Side-chain substitutions in a nanobody directed at a Moraxella lincolnii helix-hairpin-helix protein

A surface that mixes greasy and charged groups asks two things of a binder: to cover the nonpolar side chains closely, and to offer partners to the polar groups that lose their water along the way. The site considered here is such a surface, a largely helical patch where leucine, tyrosine, methionine and phenylalanine lie beside a glutamate and two lysines. It belongs to the helix-hairpin-helix DNA-binding motif class 1 domain-containing protein of Moraxella lincolnii, and the sequence used may be one domain of that protein. All structures and outcomes below are computed predictions, and none comes from an experiment.

Target sequence: MVVIIATINAMLTYTPLMLTSLLKSDCMQYDEQHRPMVNINRADEATLTTLEGIGSSKAQAIILYREMFGGFANVDELAKVKGIGQKTVDNNRDRLSVID

Starting nanobody: QVQLVESGGGLVQAGDSLRVSCAGSGFTFSDFPLGWFRQAPGKEREFVASIPTDGGTRYADSVRGRFTISRDNAESMMYLQMNSLKPEDTAVYYCAALEIYDLGGGYYLGEDYWGQGTQVTVSS

Structure prediction before any mutation:
Amino acid sequence: MVVIIATINAMLTYTPLMLTSLLKSDCMQYDEQHRPMVNINRADEATLTTLEGIGSSKAQAIILYREMFGGFANVDELAKVKGIGQKTVDNNRDRLSVID
Amino acid sequence: QVQLVESGGGLVQAGDSLRVSCAGSGFTFSDFPLGWFRQAPGKEREFVASIPTDGGTRYADSVRGRFTISRDNAESMMYLQMNSLKPEDTAVYYCAALEIYDLGGGYYLGEDYWGQGTQVTVSS
Repeated sequence: MVVIIATINAMLTYTPLMLTSLLKSDCMQYDEQHRPMVNINRADEATLTTLEGIGSSKAQAIILYREMFGGFANVDELAKVKGIGQKTVDNNRDRLSVID
Repeated sequence: QVQLVESGGGLVQAGDSLRVSCAGSGFTFSDFPLGWFRQAPGKEREFVASIPTDGGTRYADSVRGRFTISRDNAESMMYLQMNSLKPEDTAVYYCAALEIYDLGGGYYLGEDYWGQGTQVTVSS
């Protein structure tokens, strides 16, 4: 259904300037040992549950936090969510982001 | 025991205004971040507006400029003033209160509490 074309410039949207995501994916070499970054201010529940130690309940709590407070200012604020401690944040730190 | 009770829902026509209210009891109202959420039939719950204890108000893009959230801590009431209502605003509206506690260095989230909801129906 979706035709994905990639360019040298990384584009995720289906715009006139967008290199189709397929071609960008081919050019941007995916390192199988690198897991995708997770933006905790934008990621959906399914994506959030890919974080180590984060199940559906904690993912829903992350979403509730950002809805109520407008988002996380930094990745360490993730530890403010019920059931998420600093160890969980530290274990996922190389995958966490709050912007792009 | 924490209780939240919504009221003020009803049937209105597109373009009308309506105010829904949320009465809280069993907790210190001023200590809780509060919000409004809504759920239309067959859809997931969606955020509408929030009013934290120490922050400014926030609104979903679909309601910004039309809806106003407020709280009266002395009366343990939260309100949502809904102006210029559209049929797509039809939903059950829920108030929510989020427990917070201080473990040093900031707030941590505890339990979230929800009301039973009040139906808002906007006809063409």

Residues are numbered sequentially along each chain, not by an antibody scheme. The nanobody begins with its three binding loops (CDR1, CDR2 and CDR3) and part of its framework against the target. Each step makes one substitution in the incumbent, the best nanobody so far, and compares the variant with it.

The first step, Gly110→Lys, alters a CDR3 residue that only grazes the target's Lys82. The variant is far less likely to bind, by the model. It has no reliable predicted pose, so its contacts cannot be read. A positive charge beside Lys82 could be repelled, and any side chain here may restrict a backbone shape that glycine permits.

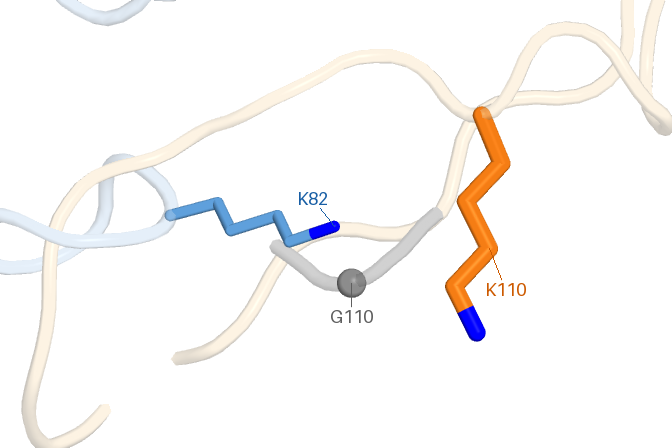
Gly110→Lys near target Lys82, with the variant laid onto the earlier pose, the old side chain gray, the new one orange and target residues blue. In every panel, a dashed line is a polar contact in that particular model; a bond that most other predictions lack is treated as absent in the text.

Gly110→Leu puts an uncharged side chain at the same lightly touching position. The model rates binding as less likely. Leu110 packs against the target's Tyr65 and Lys82, but the hydrogen bonds from CDR2 are disturbed: Arg58 loses its bond to the backbone of target Glu67, and Ser50 switches to that backbone from target Met68. Since both replacements fare poorly, bulk or lost flexibility probably matters here, beyond charge.

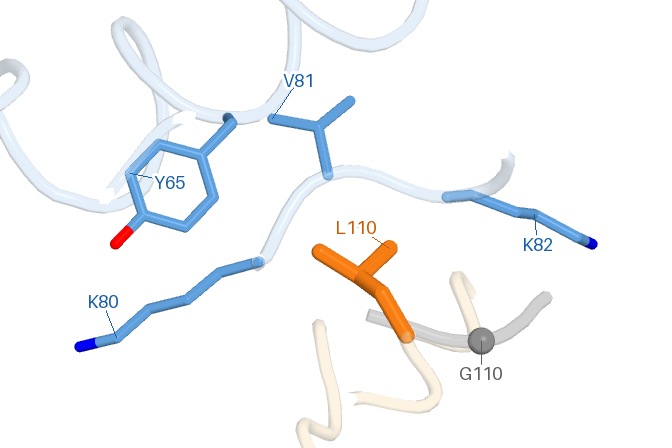
Gly110→Leu with target Tyr65, Lys80, Val81 and Lys82.

Asp112→Glu lengthens an acidic CDR3 side chain that rests on the target's Leu64. This variant is less likely to bind, by the model. Glu112 keeps both the charge and the contact with Leu64, so the contacts leave the decline unexplained.

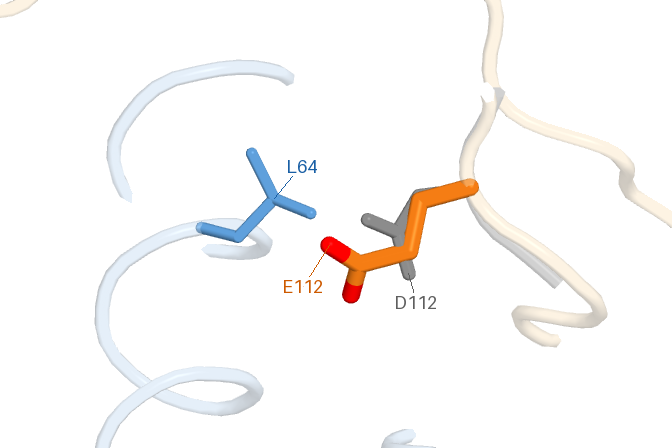
Asp112→Glu with target Leu64.

In CDR2, Arg58→Lys replaces a residue that hydrogen bonds to the backbone of target Glu67 and lies against target Gly70. The predicted likelihood of binding falls sharply, and the model cannot place the variant with confidence. Lysine retains the positive charge, which suggests that the reach and flat, multiple-donor head of arginine are what count.

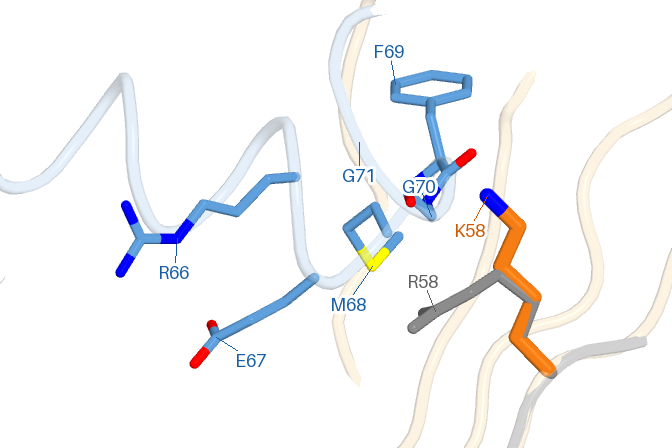
Arg58→Lys, laid onto the earlier pose, with the target stretch from Arg66 to Gly71.

Asp112→Ser shortens and neutralizes the CDR3 residue on target Leu64. By the model, binding is less likely than for the incumbent. Ser112 scarcely reaches Leu64, and the nanobody's Leu109 comes off target Phe69. With glutamate also disfavored, aspartate's particular pairing of length and charge may help to shape the loop.

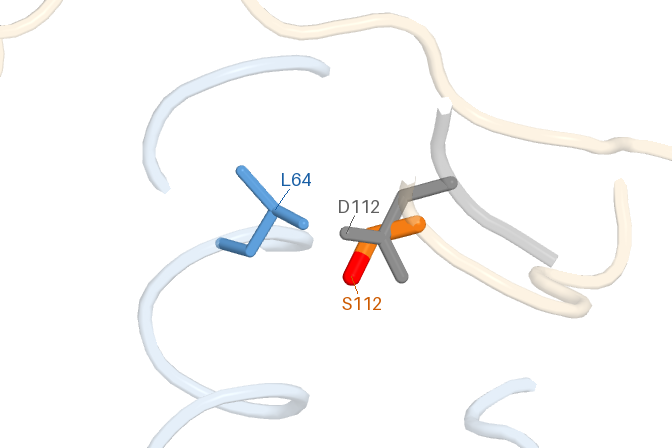
Asp112→Ser with target Leu64.

Ser50→Val removes the hydroxyl from a CDR2 residue that packs on target Met68 and hydrogen bonds to its backbone. The model finds the variant less likely to bind. Val50 still touches Met68, but without the hydrogen bond. The interface also shifts: the nanobody's Pro33 moves from target Phe69 to Met68, and its Arg58 leaves target Gly70 and gains a salt bridge with target Glu67. That ion pair apparently does not repay the lost bond and altered fit.

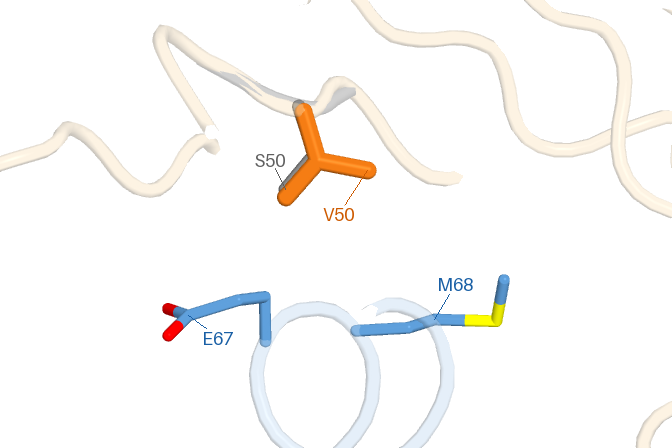
Ser50→Val with target Glu67 and Met68, the old binder laid onto the new pose.

Pro33→Ala changes a CDR1 residue whose ring lies against target Phe69. The variant is more likely to bind, by the model, and becomes the incumbent. Ala33 keeps the contact, while the nanobody's Leu98 loses its own with Phe69. No added contact accounts for the gain; a methyl group may fit the aromatic ring more easily, or the loop may relax without proline.

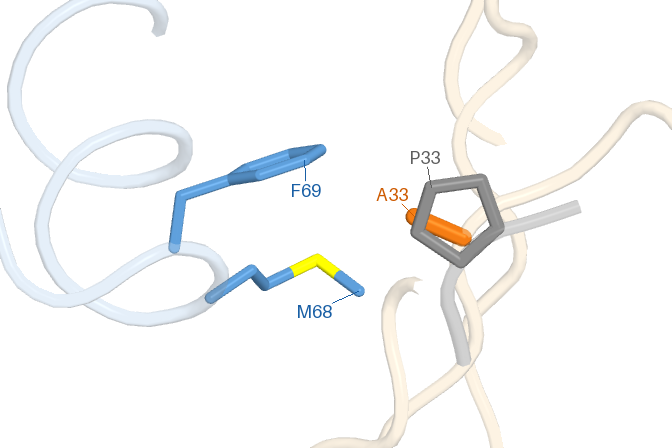
Pro33→Ala with target Met68 and Phe69.

With Ala33 in place, Pro52→Thr alters a CDR2 proline that also leans on target Phe69. The modelled chance of binding is about unchanged, and the incumbent stays. Thr52 makes the same contact, so the proline ring seems dispensable, though nothing is gained by replacing it.

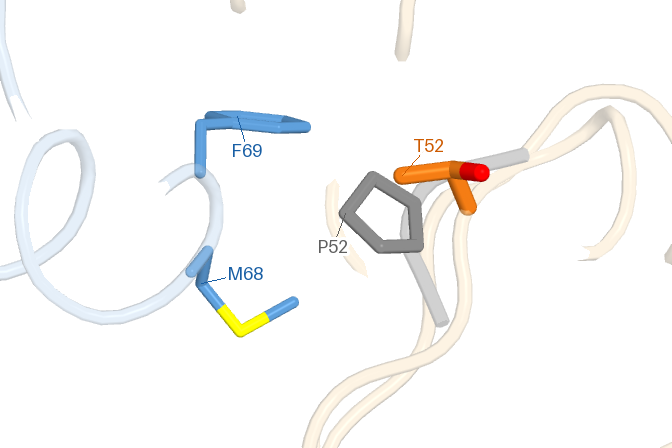
Pro52→Thr with target Met68 and Phe69.

Pro52→Val offers target Phe69 a branched hydrocarbon in place of that ring. The variant is about as likely to bind as the incumbent, by the model. Val52 holds on to Phe69, while in CDR3 Leu109 gains target Val81 and Tyr108 loses target Lys80. The similar results for threonine and valine suggest that a hydroxyl here matters little.

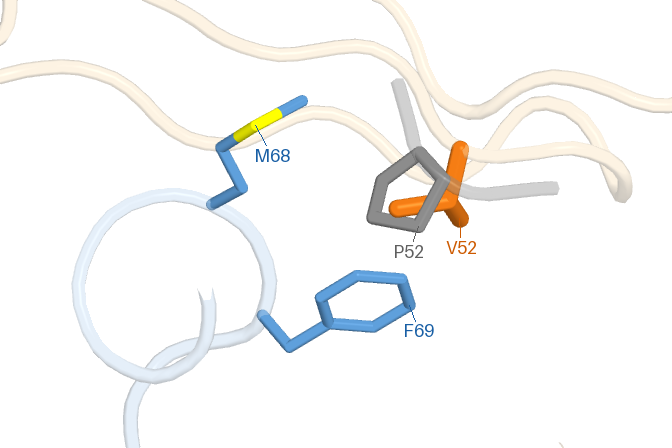
Pro52→Val with target Met68 and Phe69.

Tyr107→Gln exchanges an aromatic CDR3 residue, which just brushes target Lys80, for an amide. The model sees essentially no difference in the likelihood of binding. Gln107 remains as peripheral as the tyrosine, and the nanobody's Leu109 picks up target Val81. The ring appears to contribute little in this pose.

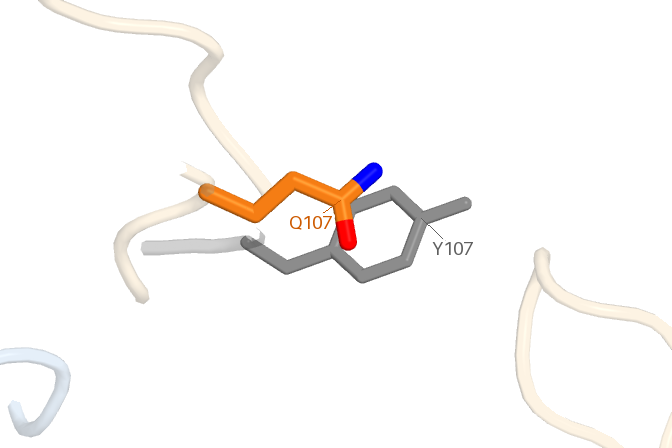
Tyr107→Gln, with no target residue close enough to be drawn.

Ser50→Ile places a larger branched side chain where serine touches target Met68 and bonds to its backbone. Binding becomes much less likely, by the model. Ile50 packs on Met68 without the hydrogen bond, and the nanobody's Ala33, Pro52 and Leu109 all lose target Phe69. New bonds from the CDR3 backbone to target Lys80 and Lys82 do not compensate. Like valine, isoleucine cannot replace the hydroxyl, and its extra bulk plausibly pushes the loops off Phe69.

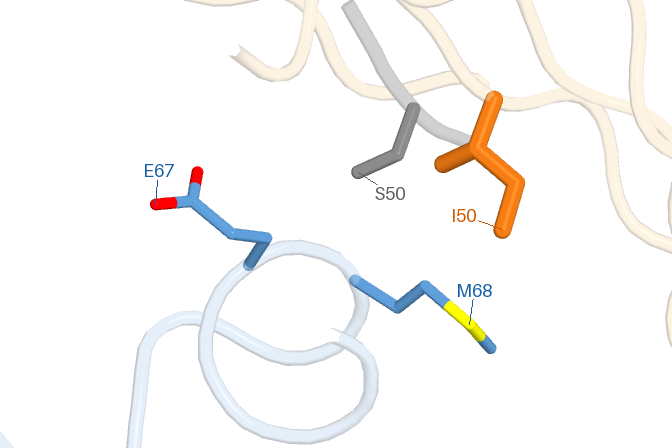
Ser50→Ile with target Glu67 and Met68.

Tyr107→Asp brings a negative charge to the CDR3 position that skims target Lys80. The model judges the variant neither more nor less likely to bind. Asp107 hardly touches the lysine and forms no salt bridge, presumably because it sits too far away.

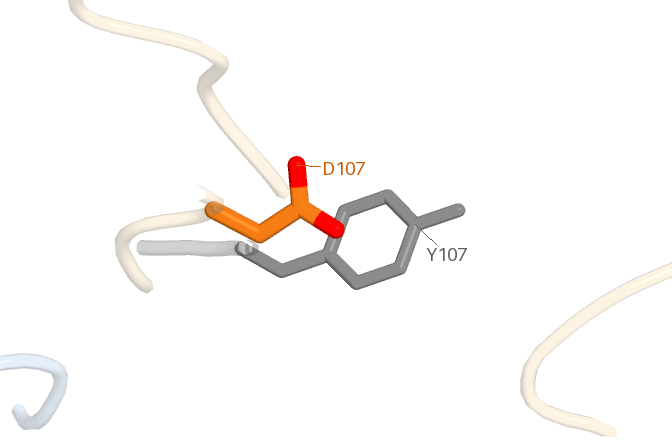
Tyr107→Asp, with no target residue near enough to appear.

Leu98→Val trims a CDR3 side chain that packs against target Met68. Predicted binding is about as likely as before. Val98 contacts target Leu64 instead, and the backbone of the nanobody's Gly105 gains a hydrogen bond to target Lys80. One nonpolar contact seems to stand in for another, and Leu98 is retained.

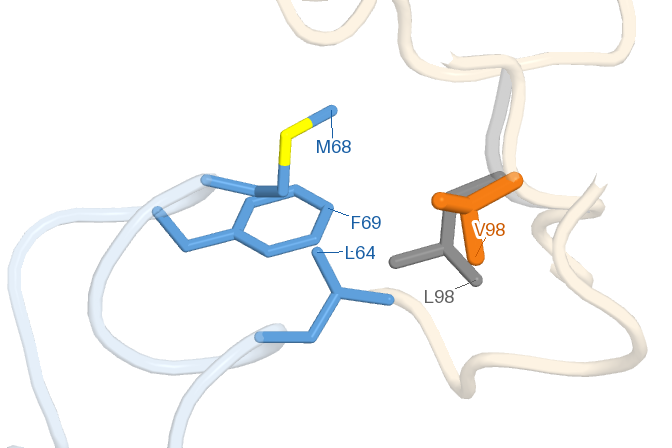
Leu98→Val with target Leu64, Met68 and Phe69.

Leu109→Val shortens a CDR3 residue that packs on the target's Tyr65, Phe69 and Lys80 and shares a backbone hydrogen bond with Lys80. The model makes this variant more likely to bind, and it takes over as the incumbent. Val109 packs on Tyr65, Phe69 and Val81 of the target and pairs its backbone with both Lys80 and Lys82, while framework Phe37 gains target Glu67. Valine favors an extended backbone, and its shorter side chain may let the two chains settle closer. The bond to Lys82 is not sufficient alone, since the Ile50 variant also has it.

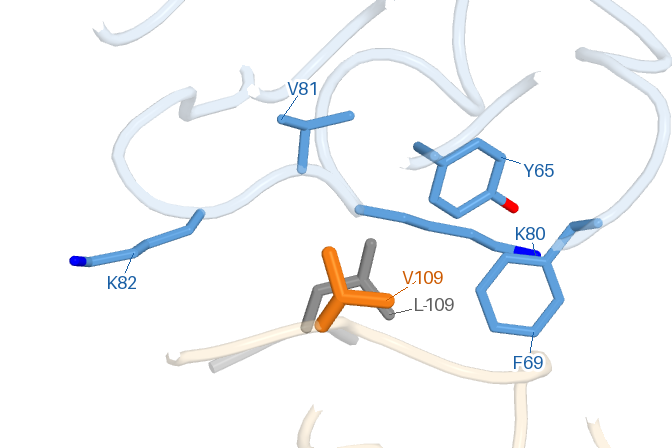
Leu109→Val with target Tyr65, Phe69, Lys80, Val81 and Lys82.

In the nanobody carrying Ala33 and Val109, Pro52→Leu enlarges the CDR2 residue on target Phe69. The result is less likely to bind, by the model. Leu52 keeps Phe69, but the nanobody's Ala33 loses it and Leu98 loses target Leu64, even as Tyr107 gains contacts with the target's Tyr65, Phe69 and Lys80. Leucine's fork, which sits farther out than that of valine or threonine, may crowd Ala33 away from the ring.

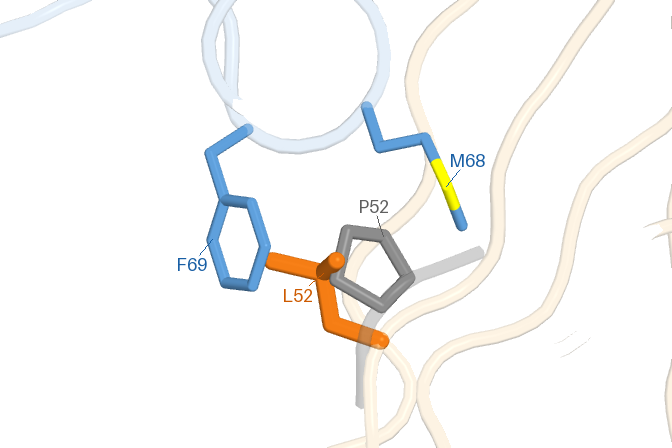
Pro52→Leu with target Met68 and Phe69.

Tyr107→Trp puts a larger ring system at the CDR3 position that barely reaches target Lys80. By the model, the likelihood of binding hardly moves. Trp107 packs on the target's Tyr65, Phe69 and Lys80, with a backbone hydrogen bond to Lys80. The nanobody's Leu98 gains target Phe69, while Val109 loses target Val81. Added contact at this edge may simply trade against the fit nearby, and tyrosine stays.

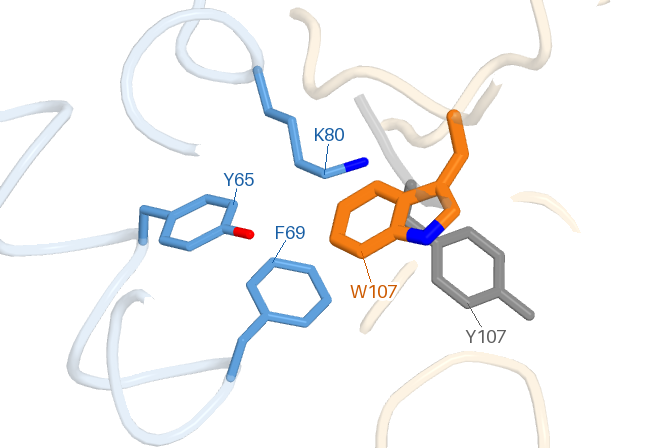
Tyr107→Trp with target Tyr65, Phe69 and Lys80.

Pro52→Arg introduces a long, charged side chain where proline meets target Phe69. Variant and incumbent are about equally likely to bind, by the model, so the proline remains. Arg52 packs on Phe69, as now do the nanobody's Leu98 and Tyr107; Tyr107 also hydrogen bonds to target Tyr65, and Val109 loses target Val81. Size alone therefore cannot explain the leucine result. Arginine's flexible, unbranched stem may avoid the crowding, and here Ala33 keeps its contact.

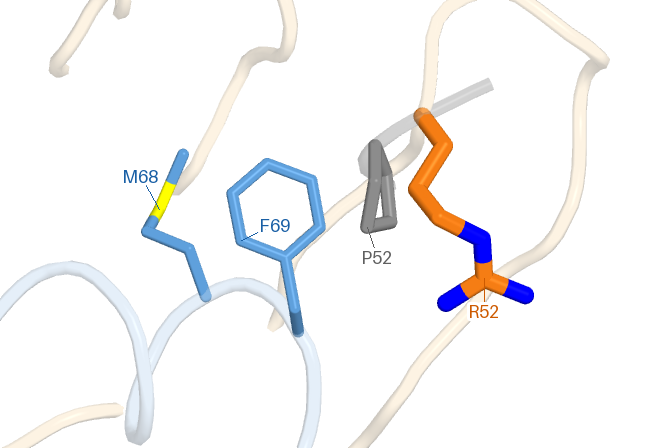
Pro52→Arg with target Met68 and Phe69.

Glu111→Asp shortens the CDR3 acid that packs against target Lys82 and forms a salt bridge with it. The model leaves the chance of binding roughly where it was, and glutamate is kept. Asp111 preserves both interactions, probably because the flexible lysine can meet a carboxylate at either length.

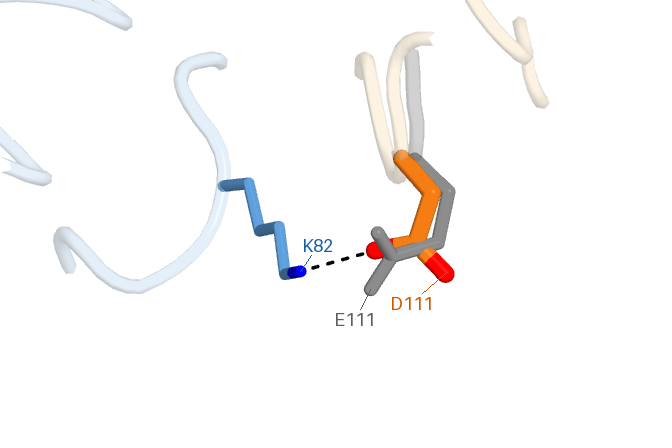
Glu111→Asp with target Lys82.

Glu111→Trp replaces that salt-bridging partner of target Lys82 with a large, neutral aromatic group. The variant is far less likely to bind, by the model, and yields no trustworthy pose. Given that aspartate is tolerated, loss of the negative charge is a likely cause, although the bulk of tryptophan could also be responsible.

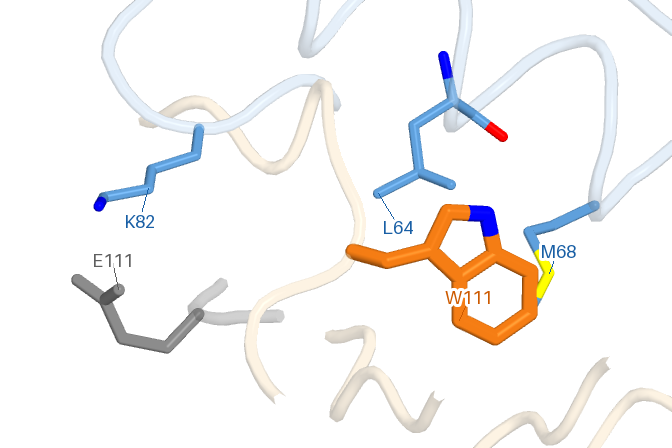
Glu111→Trp, laid onto the earlier pose, with target Leu64, Met68 and Lys82.

The best design overall carries Pro33→Ala and Leu109→Val. It is far more likely to bind than the starting nanobody, by the model, and its interface is predicted with confidence.

Final nanobody: QVQLVESGGGLVQAGDSLRVSCAGSGFTFSDFALGWFRQAPGKEREFVASIPTDGGTRYADSVRGRFTISRDNAESMMYLQMNSLKPEDTAVYYCAALEIYDLGGGYYVGEDYWGQGTQVTVSS

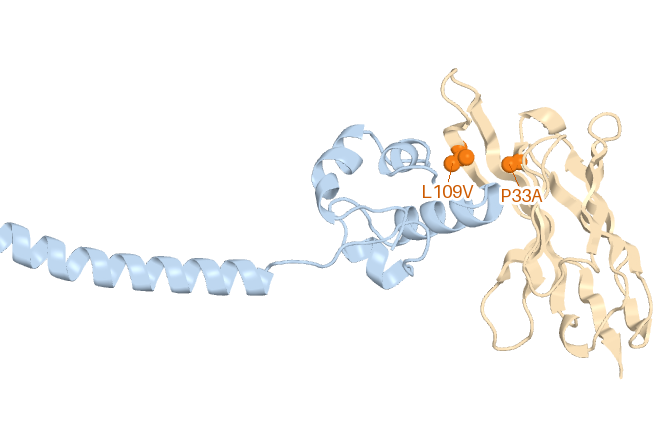
The whole final complex, with the target pale blue, the nanobody pale orange and the side chains that differ from the start shown as orange spheres.

For this target, the predictions favor close nonpolar cover of Leu64, Tyr65, Met68 and Phe69, with polar anchors on either side. Around target Phe69, compact side chains do well: alanine at nanobody position 33 and valine at 109, where the backbone also pairs with target Lys80 and Lys82. Framework Phe37, Phe47 and Trp114 cover the target's Leu64, Glu67 and Met68 between them, and framework Arg45 forms a salt bridge with Glu67, although none of these was varied.

The favored anchors on the nanobody are a small hydroxyl at 50 for the backbone of target Met68, arginine at 58 for the backbone of target Glu67, and either acid at 111 for target Lys82. Glycine at 110 and aspartate at 112 are best left alone. Position 107 accepts varied chemistry, 98 takes leucine or valine, and 52 takes proline, threonine, valine or arginine. The predictions argue against branched hydrocarbons at 50, leucine at 52, lysine at 58, bulky side chains at 110 and tryptophan at 111. Extra contacts alone do not make binding more likely in the model, particularly when they come with the loss of a hydrogen bond to the target's backbone.